User: The target is an archaeal reverse transcriptase domain-containing protein, possibly just one domain of it: MIAVDTKSAYDCIEADMRAIVGDMAPAMLRKRLRDVHADVANLTREDLEKIVVLLRDRTFPSILGADGAQAKAVQYLAWIGDGP

The starting binder is a nanobody: EVQLVESGGGLVQPGGSLRLSCAASGFTISSNMSIGWVRRAPGKGEELVAYLYVRLGITWYADSVKGRFTISADISKNTAYLQMNSLRVEDTAVYYCARVRVSAVSVSGVDYWGQGTLVTVSS

This is the structural model for those sequences.
């Protein structure tokens, strides 16, 4: 399913992370929001792209390995979709 | 006008290496679009083998080439590359540089194709 806006993509990412790490997913994602100085109400596509890179580089490698982390980055980028 | 111009194809022995180049014009490769390499082997359909979202360094490879092929880019030259190592006879194909929508990591996501460059792997 392709997300139609940035908020929808964020929600899809959180849901997928919940399937991987369970109830810790919201907190882990909020950490990345803080890292990019964003909140959900004002989340831009650029902010969400930075979050995906942080998930690939800092969050997922210890959980999924380097290959798994890259695969998630591709998957989440696809949900963010093409820019205008 | 968007253009993608490939070079670097040729004849190589199994186990050998080649590097393909794709010079892009009419858009910046660090845009919100991705660059990919699609190959068409004789009698076969199109296969996306490598994909790169240049702006963030996000890559994808088909299982058939993973570990052997590497996609990269030089933003200052607006050029993408495909390094092909440990080549096999089944890698013989015409290789096309492609601009790919980030929403579809597949051939269906391609909106611009290059002219193609032939790679022949043979003893």
């Amino acid at each position: 399913m392709i997300a139609v806006d940035t908020k929808s993509a964020y929600d899809c990412i959180e849901a997928d992370m919940r399937a991987i790490v369970g109830d810790m997913a919201p907190a882990m994602l909020r950490k990345r929001l803080r890292d990019v100085h964003a909140d959900v109400a004002n989340l831009t596509r650029e902010d969400l792209e930075k979050i995906v890179v942080l998930l690939r580089d800092r969050t997922f490698p210890s959980i999924l390995g380097a290959d798994g982390a890259q695969a998630k980055a591709v998957q989440y980028l696809a949900w963010i979709g093409d820019g205008p | 006008e968007v253009q993608l111009v490939e070079s670097g194809g040729g004849l190589v022995q199994p186990g050998g290496s080649l590097r393909l180049s794709c010079a892009a014009s009419g858009f910046t490769i660090s845009s919100n679009m991705s660059i990919g390499w699609v190959r068409r082997a004789p009698g076969k359909g199109e296969e996306l083998v490598a994909y790169l979202y240049v702006r963030l360094g996000i890559t994808w490879y088909a299982d058939s080439v993973k570990g052997r092929f590497t996609i990269s880019a030089d933003i200052s030259k607006n050029t993408a590359y495909l390094q092909m190592n440990s080549l096999r006879v089944e890698d013989t194909a015409v290789y096309y540089c492609a601009r790919v929508r980030v929403s579809a990591v597949s051939v269906s996501g391609v909106d611009y194709w290059g002219q193609g460059t032939l790679v022949t792997v043979s003893s």

Where do they meet?

Advisor: On a helical surface of the target and the loop that follows it. The binder's CDR2 covers a hydrophobic patch formed by target Val53, Ala73, Val74 and Leu77, with polar contacts to Glu49, Arg56 and Gln70 around it. CDR3 meets the target loop at Gly81 and Asp82. Numbering is sequential along each chain, not an antibody scheme. All structures and binding effects here are computed predictions, not measurements.

User: The first round is Ser103→Arg/Val105→Glu, in CDR3. Ser103 hydrogen-bonds to target Asp82 through both backbone and side chain, while Val105 grazes target Val74. What is the expected binding outcome?

Advisor: Probably greatly diminished binding, so the starting design remains the current lead. No reliable binding pose emerges. Losing the serine hydroxyl may matter, but the two changes cannot be separated.

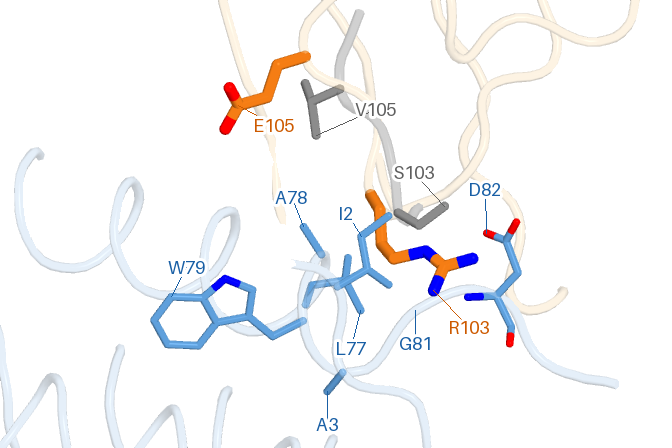
Ser103→Arg/Val105→Glu is overlaid on the earlier pose near target Ala78, Gly81 and Asp82, with old side chains gray, new ones orange and target residues blue. In every panel, a dashed line is a polar contact in that particular model; the description keeps to bonds found in a majority of the models.

User: In CDR2, Tyr51 brushes target Leu77, and Ile58 rests against target Ala73, Val74 and Leu77. Would Tyr51→Leu/Ile58→Gln disrupt binding?

Advisor: Yes, predicted binding is severely disrupted, and the pair is dropped. The binder cannot be placed with confidence. A polar glutamine plausibly suits that hydrophobic patch poorly, though the change at 51 may contribute.

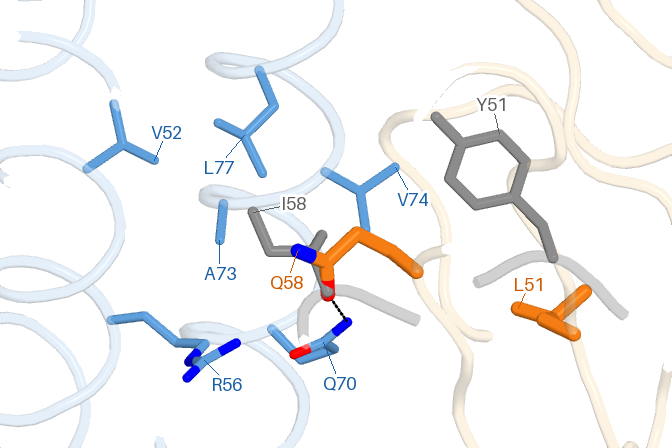
Tyr51→Leu/Ile58→Gln is shown beside target Ala73, Val74 and Leu77.

User: Binder Val102 lies against target Leu77, Gly81 and Asp82, with a backbone hydrogen bond to the last. Briefly: Tyr51→Leu/Val102→Ala and binding?

Advisor: The pair is predicted to impair it greatly and is discarded. There is no dependable pose. Alanine may cover too little of target Leu77, but the tyrosine that brushes it is again replaced too.

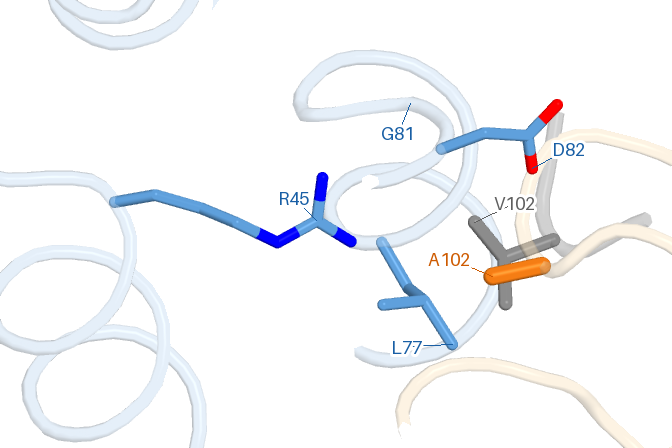
Val102→Ala is shown with target Leu77, Gly81 and Asp82.

User: Binder Tyr53 hydrogen-bonds to target Glu49 and leans on it and Leu77, while binder Ser103 holds target Asp82. What is expected of Tyr53→Arg/Ser103→Lys?

Advisor: Probably much weaker binding, so the current lead stands. No convincing complex forms. Positive charges might seem suited to these acidic partners, but apparently cannot replace the fit of the original pair.

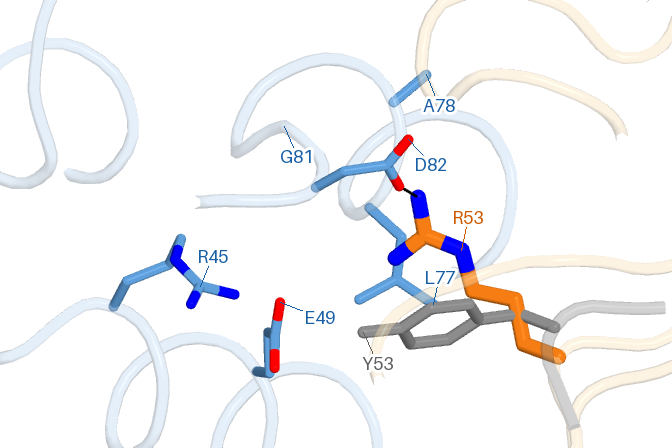
Tyr53→Arg is shown near target Arg45, Glu49 and Leu77.

User: Would Tyr53→Lys alone, replacing that same ring against target Glu49 and Leu77, disrupt binding?

Advisor: Yes, modelled binding falls sharply, with no trustworthy pose, and tyrosine stays. This isolates position 53. Tyrosine probably serves two needs, offering a hydroxyl to the carboxylate and a broad ring to the leucine, which a flexible lysine cannot match.

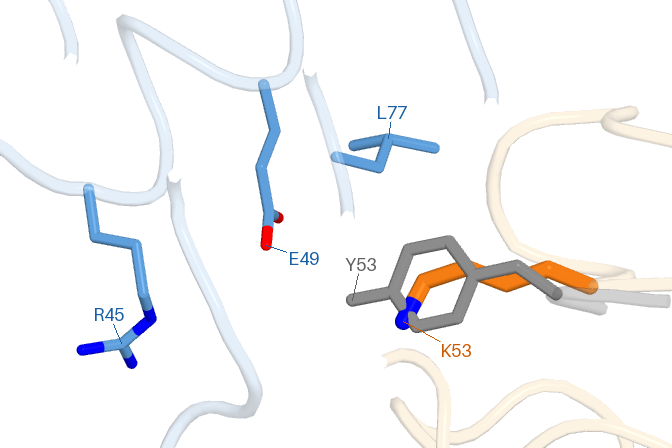
Tyr53→Lys is shown with target Arg45, Glu49 and Leu77.

User: Met33, in CDR1, has no lasting contact with the target. Briefly: Met33→Arg and binding?

Advisor: It improves predicted binding, and this variant becomes the current lead. Arg33 hydrogen-bonds to the backbone of target Asp82. Its long side chain ends in hydrogen-bond donors that methionine lacks, which likely gives CDR1 its own hold on the loop.

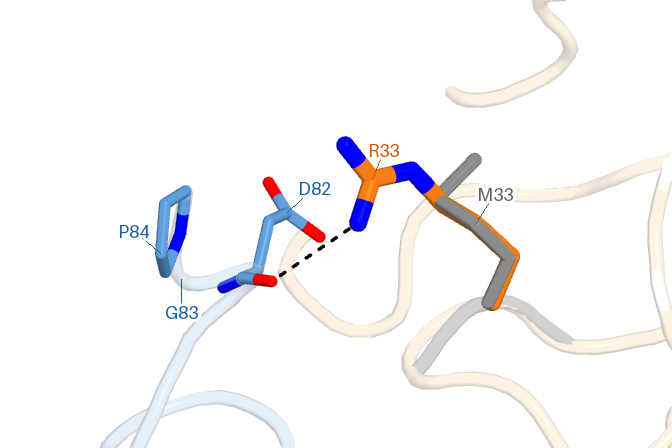
Met33→Arg is shown beside target Asp82, Gly83 and Pro84.

User: Ser103→Glu/Val105→Leu revisits the serine bonded to target Asp82 and the valine skimming target Val74. What is the expected outcome?

Advisor: Probably greatly diminished binding, and neither change is kept. Glu103 bonds to the backbone of target Asp82 but brings a negative charge close to that aspartate, while Leu105 still only skims its neighbor. Repulsion plausibly outweighs the contacts gained by binder Asn32 and Thr59.

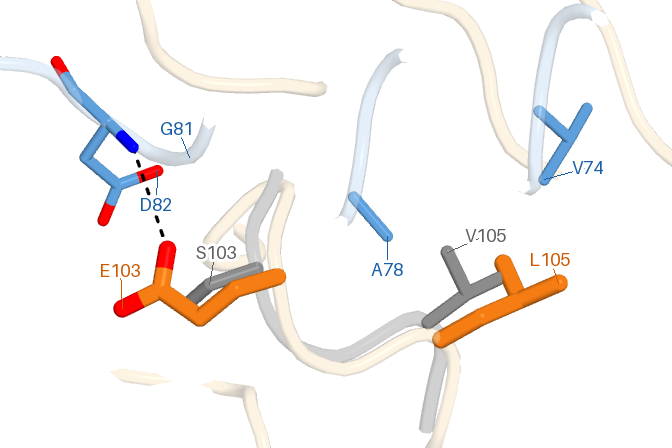
Ser103→Glu/Val105→Leu is shown with target Val74, Ala78 and Asp82.

User: Binder Gly57 makes a backbone hydrogen bond to target Arg56. Would Gly57→Tyr/Ser103→Tyr, which also replaces the serine at target Asp82, disrupt binding?

Advisor: Yes, heavily, in the prediction, so the current lead is unchanged. Tyr57 keeps the backbone bond. Tyr103 touches target Ile2 and Asp82 without serine's hydrogen bonds, and binder Arg33 loses its bond to the loop, although binder Asn32 gains one. The bulky ring at 103 may disturb the fit there.

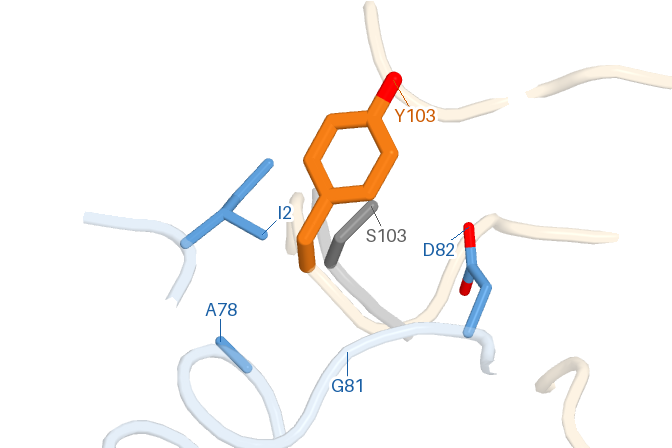
Ser103→Tyr is shown near target Ile2, Ala78 and Asp82.

User: Binder Asn32 only brushes target Arg45, Glu49 and Asp82, whereas Ile58 sits on the target's hydrophobic patch. Briefly: Asn32→Arg/Ile58→Leu and binding?

Advisor: It is predicted to suffer greatly, and the pair is set aside. No clear pose is available to explain why. The patch may need isoleucine's particular branching, or the new arginine may be repelled by target Arg45.

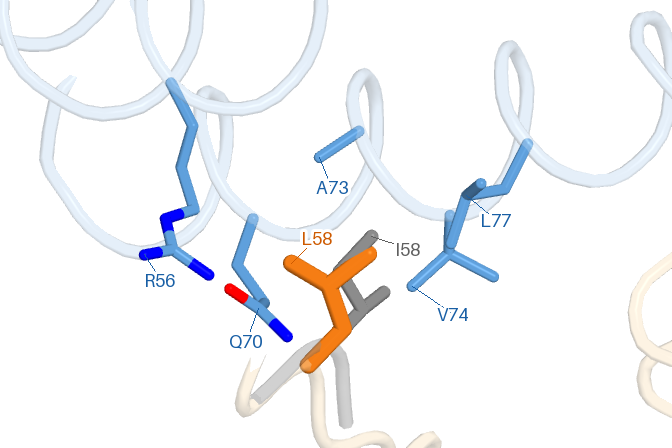
Ile58→Leu is shown against target Ala73, Val74 and Leu77.

User: Binder Leu56 nestles against target Glu49 and Val53, and its backbone bonds to target Arg56. What is expected when it changes along with the lightly engaged Asn32, in Asn32→Trp/Leu56→Asn?

Advisor: Probably far weaker binding, so both original residues stay. The binder's placement becomes uncertain. Asparagine would offer target Val53 little hydrophobic surface, though tryptophan's bulk could also be responsible.

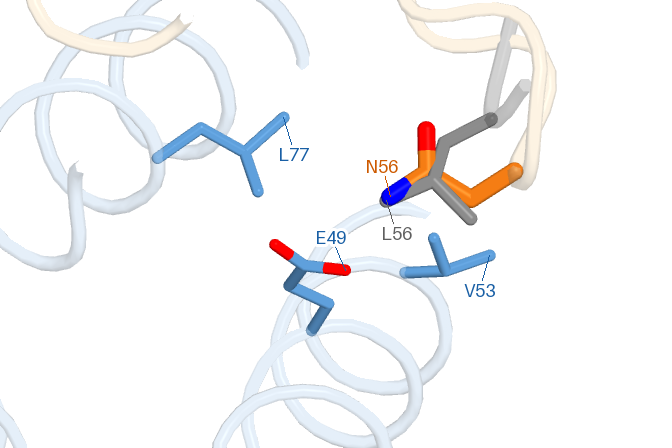
Leu56→Asn is shown with target Glu49, Val53 and Leu77.

User: In CDR3, Arg101 rests on target Asp82, and Val102 contacts target Leu77, Gly81 and Asp82. Would Arg101→Lys/Val102→Pro disrupt binding?

Advisor: No, it enhances predicted binding, and both changes join Arg33 in the current lead. Lys101 still meets target Asp82. Pro102 touches target Leu77 and Asp82 but gives up the Gly81 contact and valine's backbone hydrogen bond, while binder Arg33 gains a bond to the backbone of target Gly83. Proline may stiffen CDR3 in a useful shape, but neither change can be credited alone.

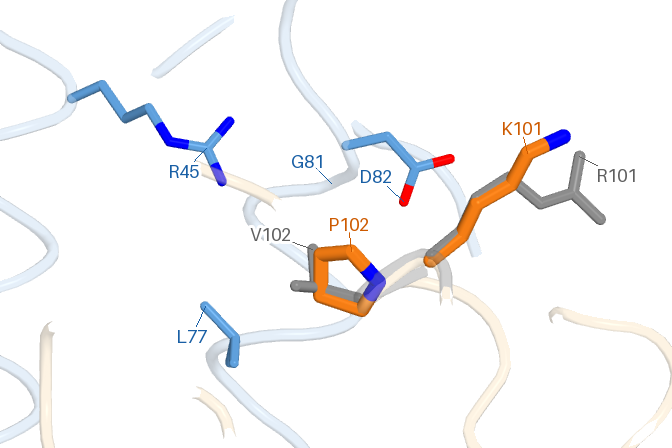
Arg101→Lys/Val102→Pro is shown beside target Leu77, Gly81 and Asp82.

User: Binder Asn32 now grazes target Arg45 and the loop from Asp82 to Pro84. Binder Ser103 touches target Ile2 and still bonds to Asp82. Briefly: Asn32→Ser/Ser103→Gly and binding?

Advisor: The prediction is a large loss, so the pair is not carried forward. No settled pose results. Glycine removes the hydroxyl and loosens the backbone, suggesting that smallness alone is insufficient at 103, although position 32 changes too.

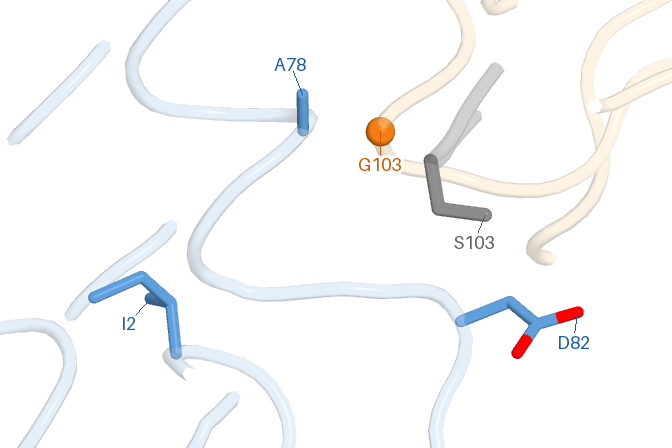
Ser103→Gly is shown with target Ile2, Ala78 and Asp82.

User: What is the expected outcome of Leu56→Tyr, at the leucine lying against target Glu49 and Val53?

Advisor: Probably greatly diminished binding, and leucine stays. Tyr56 keeps the same partners, so local contacts do not explain the loss. Farther away, binder Arg33 loses its hold on target Asp82 and Gly83, while binder Ser103 picks up target Ala78 and Gly81. The larger ring may shift how the whole nanobody sits.

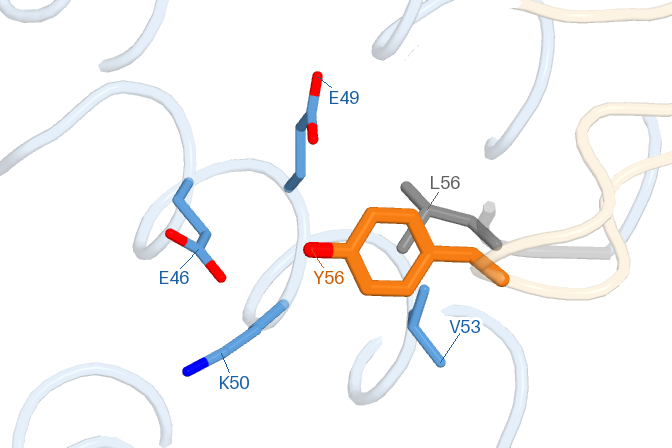
Leu56→Tyr is shown near target Glu49, Lys50 and Val53.

User: Binder Arg55 forms a salt bridge with target Glu49 but lies near the similarly charged target Arg45. Would Arg55→Asn disrupt binding?

Advisor: Yes, computed binding is weaker, though less drastically than in the previous round, and arginine is retained. Asn55 makes no persistent contact, and binder Arg33 loses its bond to target Gly83. The salt bridge seems worth more than relief from the repulsion.

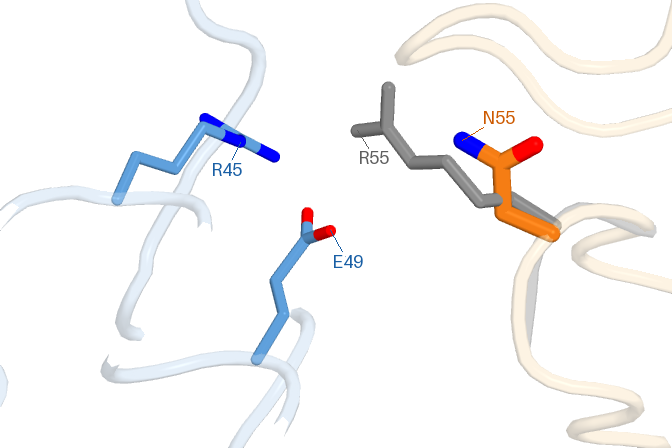
Arg55→Asn is shown with target Arg45 and Glu49.

User: Binder Asn32 still only skims target Arg45 and the loop, and Gly57 bonds through its backbone to target Arg56. Briefly: Asn32→Tyr/Gly57→Asp and binding?

Advisor: The pair is predicted to improve it and enters the current lead. Tyr32 lies against target Arg45, Gly83 and Pro84 and hydrogen-bonds to target Glu46, while Asp57 preserves the backbone bond. Binder Arg33 loses its bond to target Gly83, but binder Arg55 no longer sits close to target Arg45. A ring bridging helix and loop is a likely reason, though aspartate's charge near target Arg56 could also help.

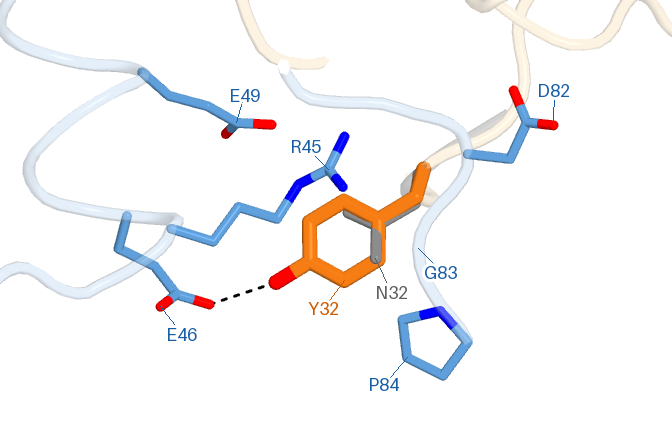
Asn32→Tyr is shown among target Arg45, Glu46, Gly83 and Pro84.

User: Binder Leu56 contacts target Glu49 and Val53, and Ile58 covers target Ala73, Val74 and Leu77. What is expected of Leu56→His/Ile58→Thr?

Advisor: Probably much weaker binding, so the current lead holds. No credible pose is found. Both replacements are more polar, and threonine is smaller than isoleucine, so the hydrophobic patch is probably left poorly covered.

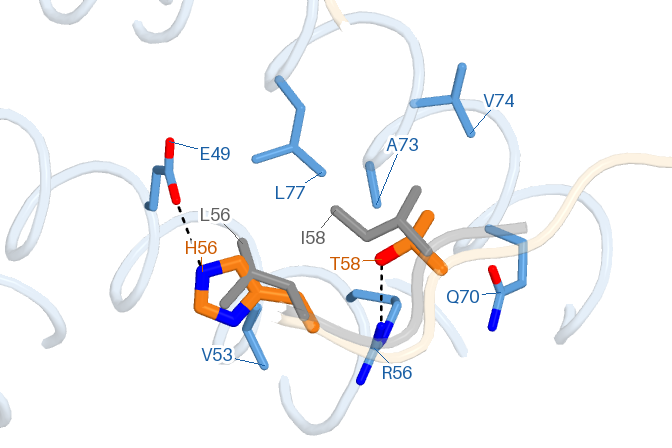
Leu56→His/Ile58→Thr is shown beside target Val53, Ala73, Val74 and Leu77.

User: Which design comes out best overall?

Advisor: The one carrying Asn32→Tyr/Met33→Arg/Gly57→Asp/Arg101→Lys/Val102→Pro. It is predicted to bind far better than the start, with a confidently modelled interface. Its sequence is: EVQLVESGGGLVQPGGSLRLSCAASGFTISSYRSIGWVRRAPGKGEELVAYLYVRLDITWYADSVKGRFTISADISKNTAYLQMNSLRVEDTAVYYCARVKPSAVSVSGVDYWGQGTLVTVSS

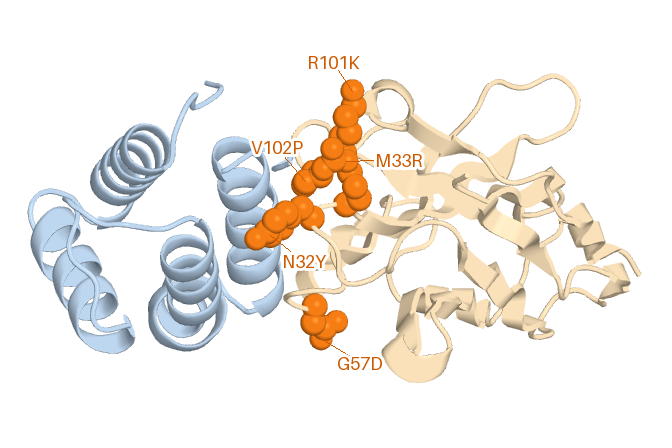
The whole final complex is shown with the target pale blue, the binder pale orange and side chains that differ from the start as orange spheres.

User: What does this target want from a binder?

Advisor: On the helices, the predictions favor aliphatic side chains of a particular shape: binder Leu56 against target Val53, and Ile58 over target Ala73, Val74 and Leu77. Target Glu49 is best served by the ring and hydroxyl of binder Tyr53 and the positive charge of Arg55. Binder Thr59 adds a hydrogen bond to target Gln70, though its importance is untested.

At the loop, they favor hydrogen bonds around target Asp82, from a small hydroxyl at binder position 103 and a long donor, arginine, at 33. Tyrosine at binder position 32 links the target's helix and loop, but is supported only together with Asp57, just as binder Lys101 and Pro102 are supported only as a pair.

They argue against trading binder Tyr53 for a positive charge, removing the Arg55 salt bridge, or putting a large ring at 56. Every variant that replaces binder Ile58 or Ser103, or puts asparagine or histidine at 56, also fares far worse, although always alongside a second change. The predictions favor preserving that core and adding contacts from lightly engaged CDR1 positions at its edge.